# Pairing with a Strand on an LSM Domain: Lessons from a Minibinder

One phenylalanine sets the character of this site. It sits on a strand of the target with its aromatic ring exposed, offering a binder a broad, greasy surface but almost nothing to hydrogen bond with. Around it lie two arginines, a few small hydrophobic residues and a good deal of open backbone.

The target is an LSM domain-containing protein from *Microbacterium*. LSM domains are small, strand-rich folds, many of which assemble into rings that bind RNA. The binder is a 79-residue minibinder made mostly of helices, with one short strand.

Everything below, structures and outcomes alike, was computed: none of these proteins was made or tested, and every binding effect is a prediction.

Target sequence: MGAFRKVLLLRTVIVNLTDGSSISGVLYRDPGNLIVLKNATYFEPGAEPAPLDGDTVIDRAQVLFVQAP

Starting binder: QPPLHQSPETSADEYLESFEKQGIKEVFFSDGAVEKLEKYSLKTLDNLEKAFKIVAEERGIQAYAEMAEKIKEIIKKKQ

Folding the sequences together gives this model.
Amino acid sequence: MGAFRKVLLLRTVIVNLTDGSSISGVLYRDPGNLIVLKNATYFEPGAEPAPLDGDTVIDRAQVLFVQAP
Amino acid sequence: QPPLHQSPETSADEYLESFEKQGIKEVFFSDGAVEKLEKYSLKTLDNLEKAFKIVAEERGIQAYAEMAEKIKEIIKKKQ
């Protein structure tokens, strides 16, 4: 938890979920077991990217890995 | 929600497409990533291992290579 927060706060990240989908956005907060992204876009393999309105909240349990440019 | 006629497992090419993001320099696997992966089917694990190996070679990112090796060990345990 702390390693993600310190390195990635306020950076654009791609959060890869356990179901194979991903969400890109700006890592705004990581309170407790949650990750909050702003300006997020949802990606599912074989589908077009889908912009998400407002803040996107992800349970860390659903995260497999995070990529940073 | 997808139609009930299929819940197809993600192919290696689909995982690779998802993982090959422009300009990626760092990768951080979640705590308990191995425990999460142990719940996957053997077919999904084989596809995911192949995708991680390919992207590790393409990007030179050690974290992908390390996770591919861990997945290989998980596959051995399940066989």

## The site and the starting design

The phenylalanine is the target's Phe65. In the starting model, the binder's Phe19, Val27, Phe29 and Phe52 all rested against it. The binder's strand, residues 25 to 29, ran beside the target's strand and shared backbone hydrogen bonds with Ala68 and Val66. Binder Glu26 formed a salt bridge with target Arg11, and binder Lys36 reached the backbone of Arg60, Ala61 and Val63.

Each candidate below was compared with the best design so far, called the reference.

## The pairing strand

The first candidate carried p.Lys25Glu/p.Phe28Trp. Lys25 paired with Ala68 through its backbone and lay against Pro69, while Phe28 covered Phe4 and Leu8. Predicted binding was weaker, and the reference stayed. Glu25 kept the backbone pairing but lost Pro69. Trp28 touched more of the target than Phe28 had, adding Val7 and Ala68, yet the binder shifted and Phe19 came away from Phe65. The larger tryptophan ring may have fitted less comfortably, though the two changes were not separated.

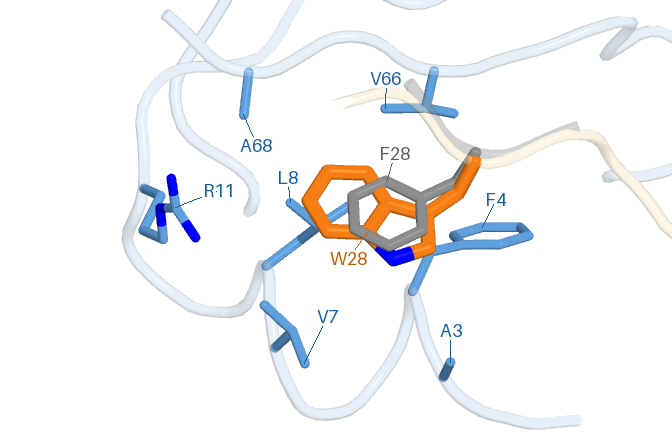
Close-up of p.Phe28Trp with target residues Phe4, Val7, Leu8 and Ala68; the old side chain is gray, the new one orange and the target blue. These views use one predicted model apiece and draw its polar contacts as dashes; the description keeps to bonds found in a majority of the models.

Next came p.Lys21Leu/p.Glu26Arg. Lys21 had no steady contact, whereas Glu26 held the salt bridge with Arg11. The pair was predicted to be tolerated, with binding about level with the reference, which was kept. Leu21 now met Ile14, and Arg26 bonded to the backbone of Pro69 but sat close to Arg11, a like charge. Those gains may have offset the lost salt bridge.

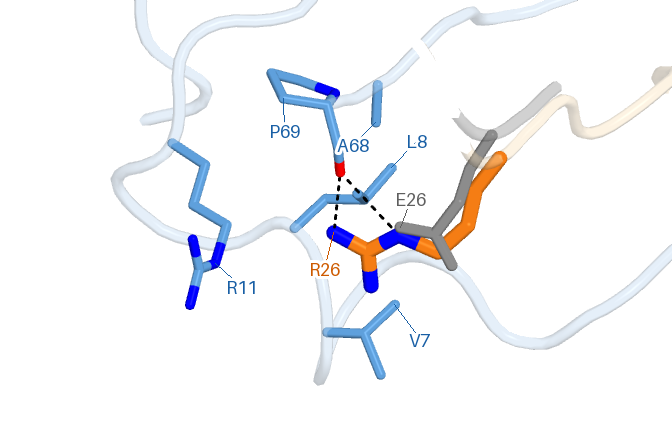
Close-up of p.Glu26Arg with target residues Arg11, Ala68 and Pro69.

## The aromatic cluster around Phe65

p.Lys21Leu returned in the next candidate, joined by p.Ser30Leu/p.Phe52Tyr. The Ser30 side chain bonded to the backbone of Val63 and Leu64, and Phe52 rested on Phe65. The modelled interface deteriorated severely, and the reference stayed. The binder could no longer be placed reliably, so there are no new contacts to read. Leucine cannot replace serine's side-chain hydrogen bonds, which may be part of the reason.

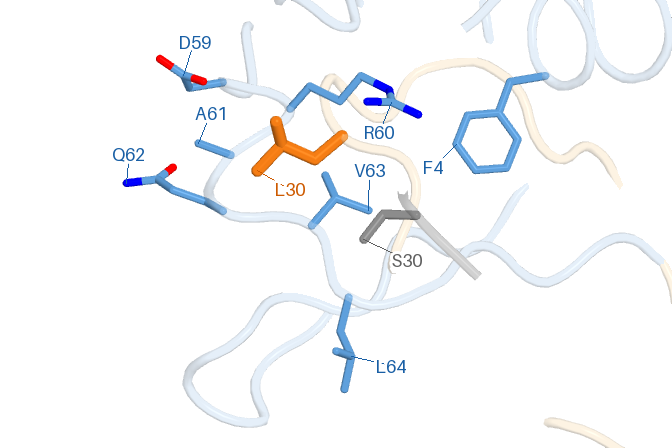
Close-up of p.Ser30Leu, laid onto the earlier design's pose, with target residues Phe4, Val63 and Leu64.

The following candidate combined p.Lys25Arg/p.Phe52His, altering the residue beside Pro69 and, again, the ring on Phe65. It was predicted to bind far more weakly and was not carried forward. Again the model gave no dependable placement. Arginine keeps lysine's positive charge, so the more polar ring at position 52 is the likelier problem, but this candidate alone cannot prove it.

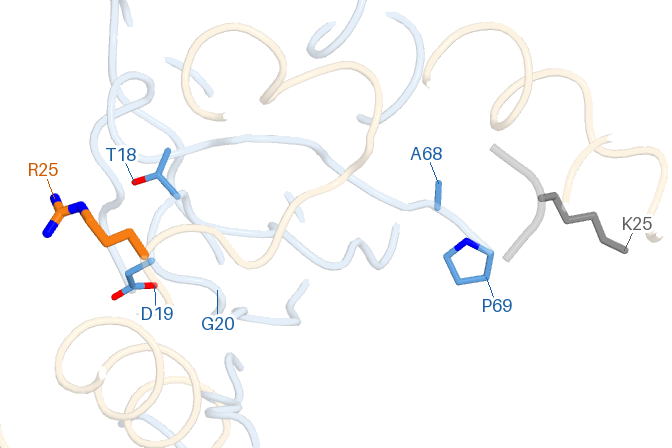
Close-up of p.Lys25Arg, laid onto the earlier design's pose, with target residues Ala68 and Pro69.

In p.Phe29Arg/p.Phe52Ala, both altered residues had been rings against Phe65. Predicted binding was much weaker, and the reference held. No trustworthy position emerged for the binder. One change put a charge where a greasy ring had been and the other removed a ring, so a loss of hydrophobic cover is a reasonable inference.

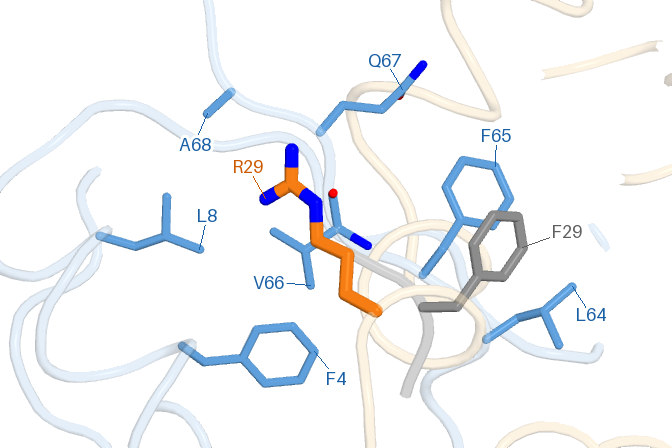
Close-up of p.Phe29Arg, laid onto the earlier design's pose, with target residues Leu64, Phe65 and Val66.

Position 29 changed again in p.Lys25Arg/p.Phe29His, this time with Phe52 left intact. The result was predicted to be severely damaging, and the reference was unchanged. The binding position was once more uncertain. Histidine is aromatic but more polar than phenylalanine, which probably suits the surface of Phe65 poorly.

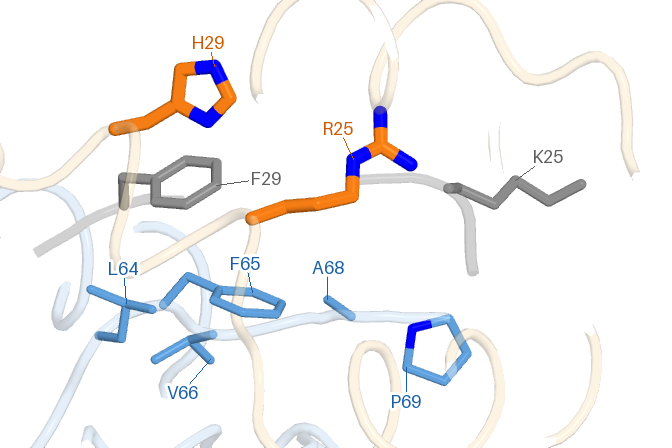
Close-up of p.Lys25Arg/p.Phe29His, laid onto the earlier design's pose, with target residues Phe65, Ala68 and Pro69.

## The patch of Phe4, Val7 and Leu8

Attention now returns to position 28, with p.Phe28Tyr/p.Gln62Lys. Phe28 lay on Phe4 and Leu8, and Gln62 touched nothing steadily. The modelled interface improved, and this candidate became the new reference. Tyr28 kept both contacts and the backbone pairing with Val66, and added Val7. Elsewhere, the side chain of Asp31 now bonded to the backbone of Met1. Tyrosine keeps the aromatic ring while adding a polar group, which may suit a partly exposed patch. Lys62 still had no steady contact, but its share cannot be ruled out.

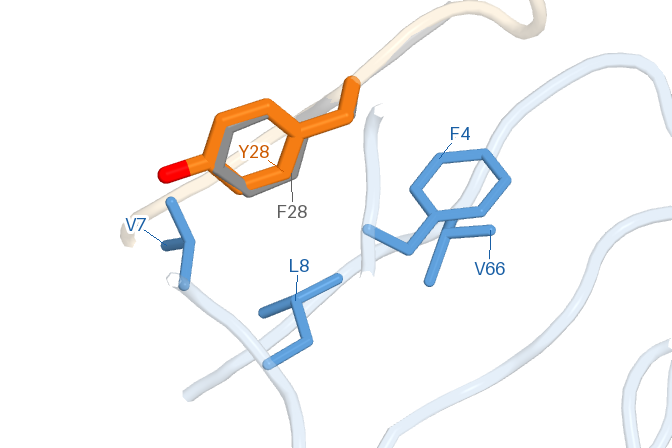
Close-up of p.Phe28Tyr with target residues Phe4, Val7, Leu8 and Val66.

## The loop after the strand

In the new reference, Ser30 touched Phe4 and Val63, its side chain bonded to the backbone of Val63 and Leu64, and its own backbone paired with Leu64. The next candidate was p.Leu4Ala/p.Asp13Glu/p.Ser30Gln; Leu4 and Asp13 had no steady contacts. It was predicted to bind far more weakly, leaving the reference in place. Gln30 kept the backbone pairing and met Arg60 and Val63, but the side-chain bonds were gone. The binder also shifted, losing Glu14 on Pro45 and Lys21 on Ile14. The lost hydrogen bonds may have contributed.

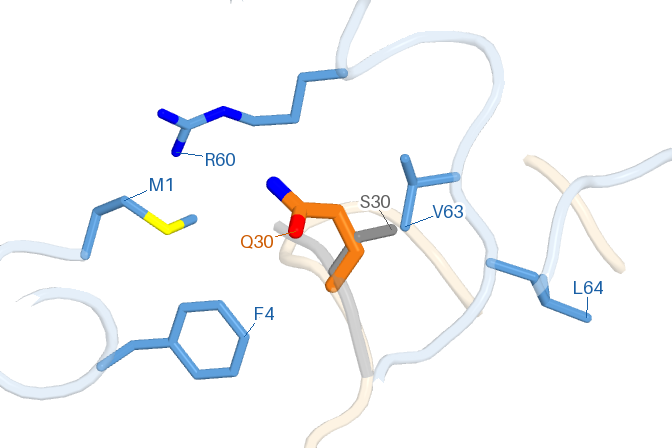
Close-up of p.Ser30Gln with target residues Phe4, Arg60, Val63 and Leu64.

A related candidate carried p.Leu4Ala/p.Ser30Gln/p.Asp31Glu, so the acid that touched Met1 and bonded to its backbone changed too. The modelled interface again deteriorated greatly, and the reference remained. Gln30 lay near Phe4, Arg60 and Val63, while Glu31 touched nothing steadily. Glutamate has the same charge as aspartate but is longer, so size rather than charge may explain the lost Met1 contact.

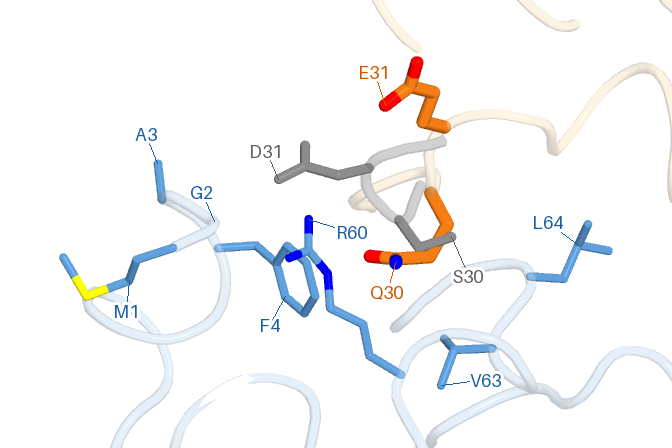
Close-up of p.Ser30Gln/p.Asp31Glu with target residues Met1, Phe4, Arg60 and Val63.

Then came p.Leu4Ala/p.Ser30Gln with no other change. Predicted binding was again far weaker, and nothing was carried forward. The binder's placement was unreliable, so the contacts offer no explanation. The comparison does show that neither p.Asp13Glu nor p.Asp31Glu was needed for a large loss.

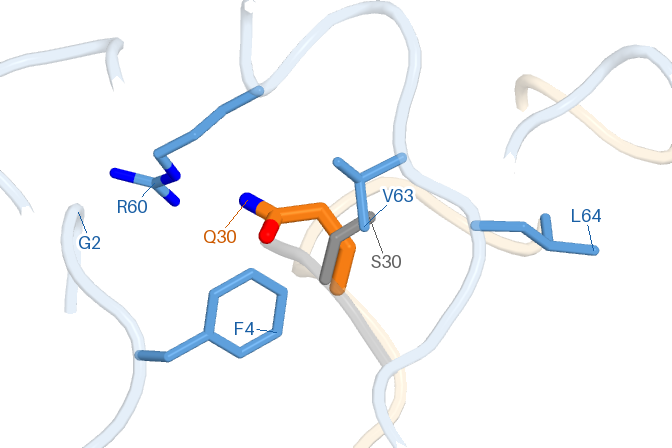
Close-up of p.Ser30Gln with target residues Phe4, Arg60, Val63 and Leu64.

With Leu4 left alone, the next candidate was p.Ser30Gln/p.Asp31Glu, affecting the same contacts with Val63, Leu64 and Met1. It was predicted to bind more weakly, though not as drastically, and the reference stood. Gln30 formed a hydrogen bond with Arg60, and binder His5 reached Asn16. Against that, Glu31 lost Met1 and Phe19 lost Phe65 as the binder shifted. The new polar contact apparently did not make up for those losses.

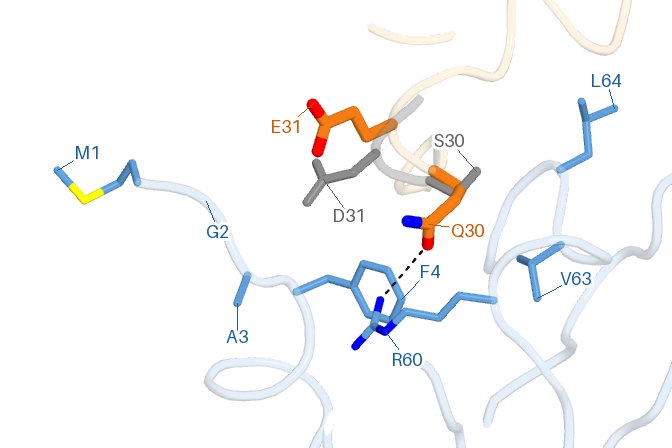
Close-up of p.Ser30Gln/p.Asp31Glu with target residues Met1, Arg60, Val63 and Leu64.

p.Tyr28Glu/p.Asp31Glu placed an acid on the Phe4, Val7 and Leu8 patch, where Tyr28 had been, and altered the Met1 contact once more. The pair was predicted to be severely damaging, and the reference stayed. No reliable placement was found. A negative charge against a hydrophobic patch is the likeliest reason.

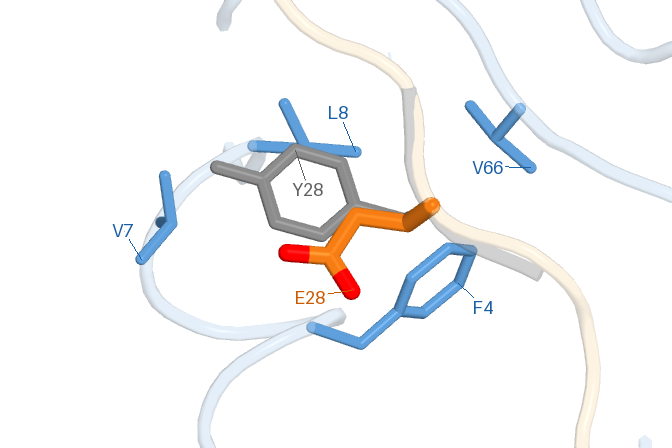
Close-up of p.Tyr28Glu with target residues Phe4, Val7, Leu8 and Val66.

## The N-terminal loop

The next candidate was p.Leu4Ala/p.Ala51Asn. Neither residue had a steady contact in the reference. Predicted binding was stronger, and this became the new reference. The binder shifted: Ala4 met Pro45, Pro2 reached Ser22 and Phe43, and the His5 side chain bonded to the backbone of Leu17. Phe19 lost Phe65 in exchange. The smaller alanine may have let the loop sit closer, but Asn51, which still touched nothing, was never tested apart from it.

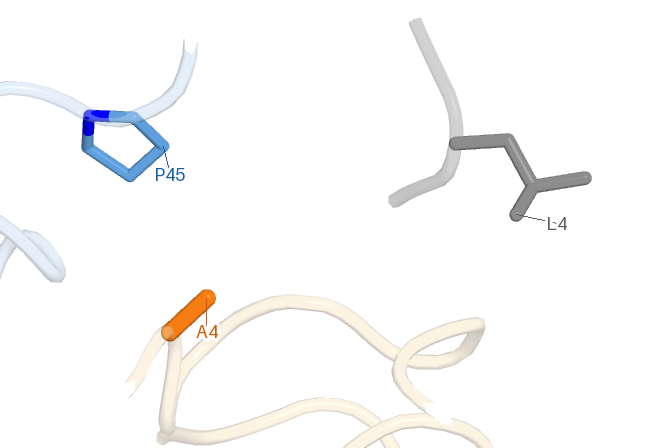
Close-up of p.Leu4Ala, the old binder laid onto the new pose, with target residue Pro45.

## The helices and the strand

p.Phe19Tyr/p.Lys36Val followed. Phe19 now only grazed Gln67, while Lys36 touched Thr18 and Ala61 and bonded to the backbone of Arg60, Ala61 and Val63. The candidate was predicted to bind more weakly, so the reference held. Tyr19 gained a hydrogen bond with Gln67, but Val36 kept only Thr18 and added Leu64. Valine's side chain cannot form hydrogen bonds, which probably cost more than Tyr19 gained.

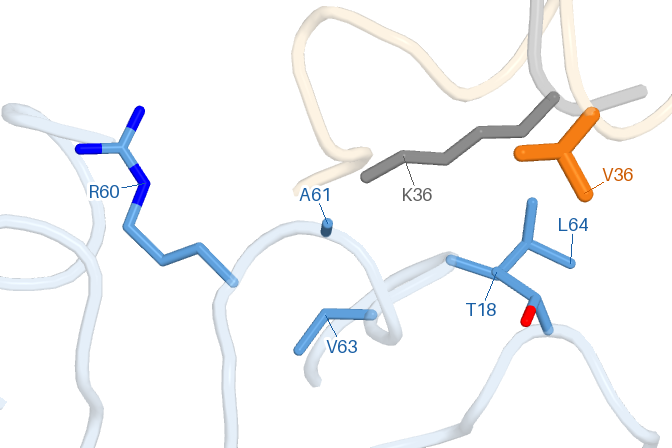
Close-up of p.Lys36Val with target residues Thr18, Arg60, Ala61 and Val63.

In p.Val27Lys/p.Phe52Met, both original residues had rested on Phe65. The modelled interface deteriorated drastically, and the reference was kept. The binder had no dependable placement. A charged lysine and a flexible methionine without a ring were probably poor substitutes beside an aromatic residue.

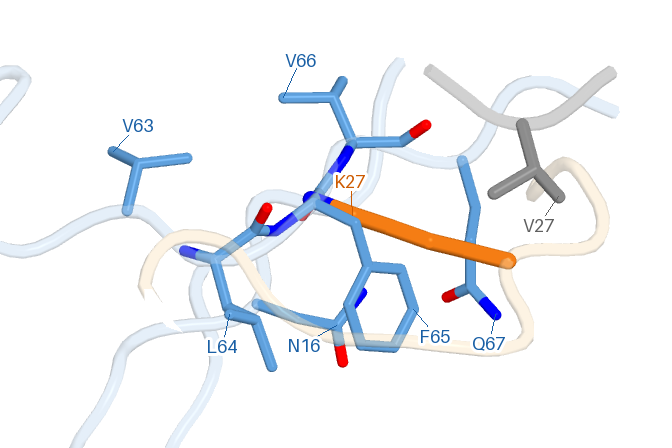
Close-up of p.Val27Lys, laid onto the earlier design's pose, with target residues Leu64, Phe65 and Val66.

The strand then took three changes at once, p.Lys25Met/p.Tyr28Trp/p.Phe29Trp, touching the Ala68 pairing, the Phe4 patch and the Phe65 surface. Predicted binding was weaker, and the reference did not change. Met25 lost its backbone pairing with Ala68. Trp28 gained Ala68 but gave up Val7, and Trp29 covered both Leu64 and Phe65. His5 and Ile24 lost contacts elsewhere. Two bulky rings side by side may have crowded the strand.

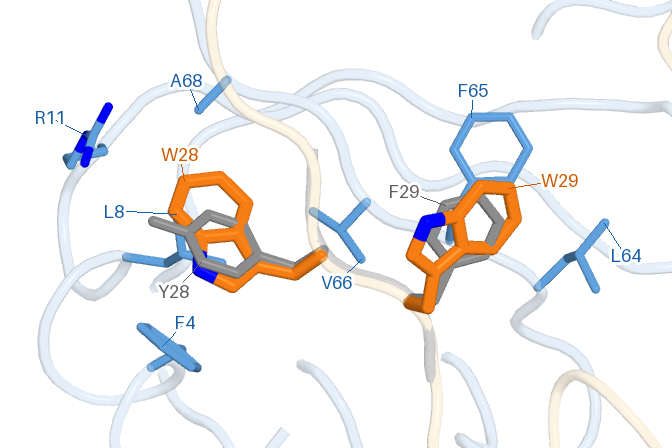
Close-up of p.Tyr28Trp/p.Phe29Trp with target residues Phe4, Leu8, Leu64, Phe65 and Ala68.

## The loop facing Arg60

p.Ser30Gln appeared again, now with p.Tyr15Phe/p.Glu58Lys. Ser30 still bonded to the backbone of Val63 and Leu64, Tyr15 only skimmed Phe65, and Glu58 touched nothing steadily. The candidate was predicted to bind more tightly and became the new reference. Gln30 formed a hydrogen bond with Arg60 and kept its backbone pairing with Leu64, while Phe29 gained Leu64. Phe15 and Lys58 had no steady contact. Since Gln30 had met Arg60 before without a gain, that bond alone does not explain the result.

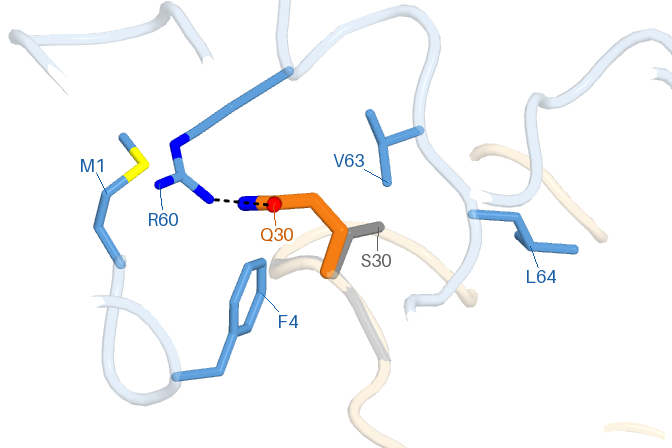
Close-up of p.Ser30Gln with target residues Arg60, Val63 and Leu64.

## The loops at Thr18 and Asp19

The last candidate was p.Gln6Asn/p.Tyr40Gln. The Gln6 side chain bonded to the backbone of Asp19 and Gly20, and that of Tyr40 to the backbone of Thr18. Predicted binding was weaker, and the reference stayed. Gln40 kept the Thr18 bond. The shorter Asn6 bonded to Leu17 instead, and nearby Gln1, Ala4 and His5 lost contacts with Phe43, Pro45 and Asn16. That disturbance of the loop may account for the loss.

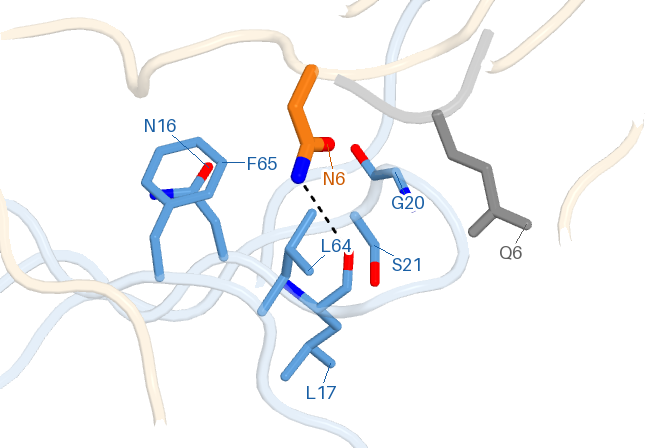
Close-up of p.Gln6Asn, the old binder laid onto the new pose, with target residues Asn16, Leu17, Gly20 and Phe65.

The best design overall was therefore the p.Tyr15Phe/p.Ser30Gln/p.Glu58Lys candidate, which also carried p.Leu4Ala, p.Phe28Tyr, p.Ala51Asn and p.Gln62Lys. It was predicted to bind far more tightly than the starting design.

Final binder: QPPAHQSPETSADEFLESFEKQGIKEVYFQDGAVEKLEKYSLKTLDNLEKNFKIVAEKRGIKAYAEMAEKIKEIIKKKQ

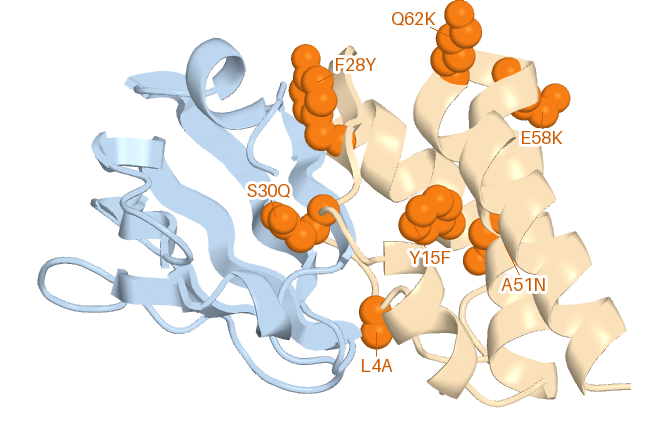
The whole final complex, with the target pale blue, the binder pale orange and the side chains that differ from the start shown as orange spheres.

## What this target wants from a binder

The predictions favor a greasy, aromatic surface over Phe65. Phenylalanine at binder positions 29 and 52 was never bettered, and polar, charged or ringless replacements came with large losses, always alongside another change. Valine at 27 belongs to the same surface, where lysine looks risky.

Position 28, facing Phe4, Val7 and Leu8, appears to want a ring of moderate size. Tyrosine was in the favored design, tryptophan was in weaker candidates twice, and glutamate was in a much weaker one.

At the edges, polar reach matters. Lysine at 36 suits the open backbone from Arg60 to Val63, and aspartate at 31 appears preferable to glutamate near Met1. Lysine at 25 was never improved on. Glutamate at 26 pairs with Arg11, although arginine was tolerated there alongside p.Lys21Leu.

The N-terminal loop favors a small residue at 4 and glutamine at 6, with the caveat that these changes were never tested alone. Position 30 gives the clearest warning about context: glutamine accompanied losses in earlier backgrounds and a gain in a later one. A change that fails in one design may deserve another look once its surroundings have changed.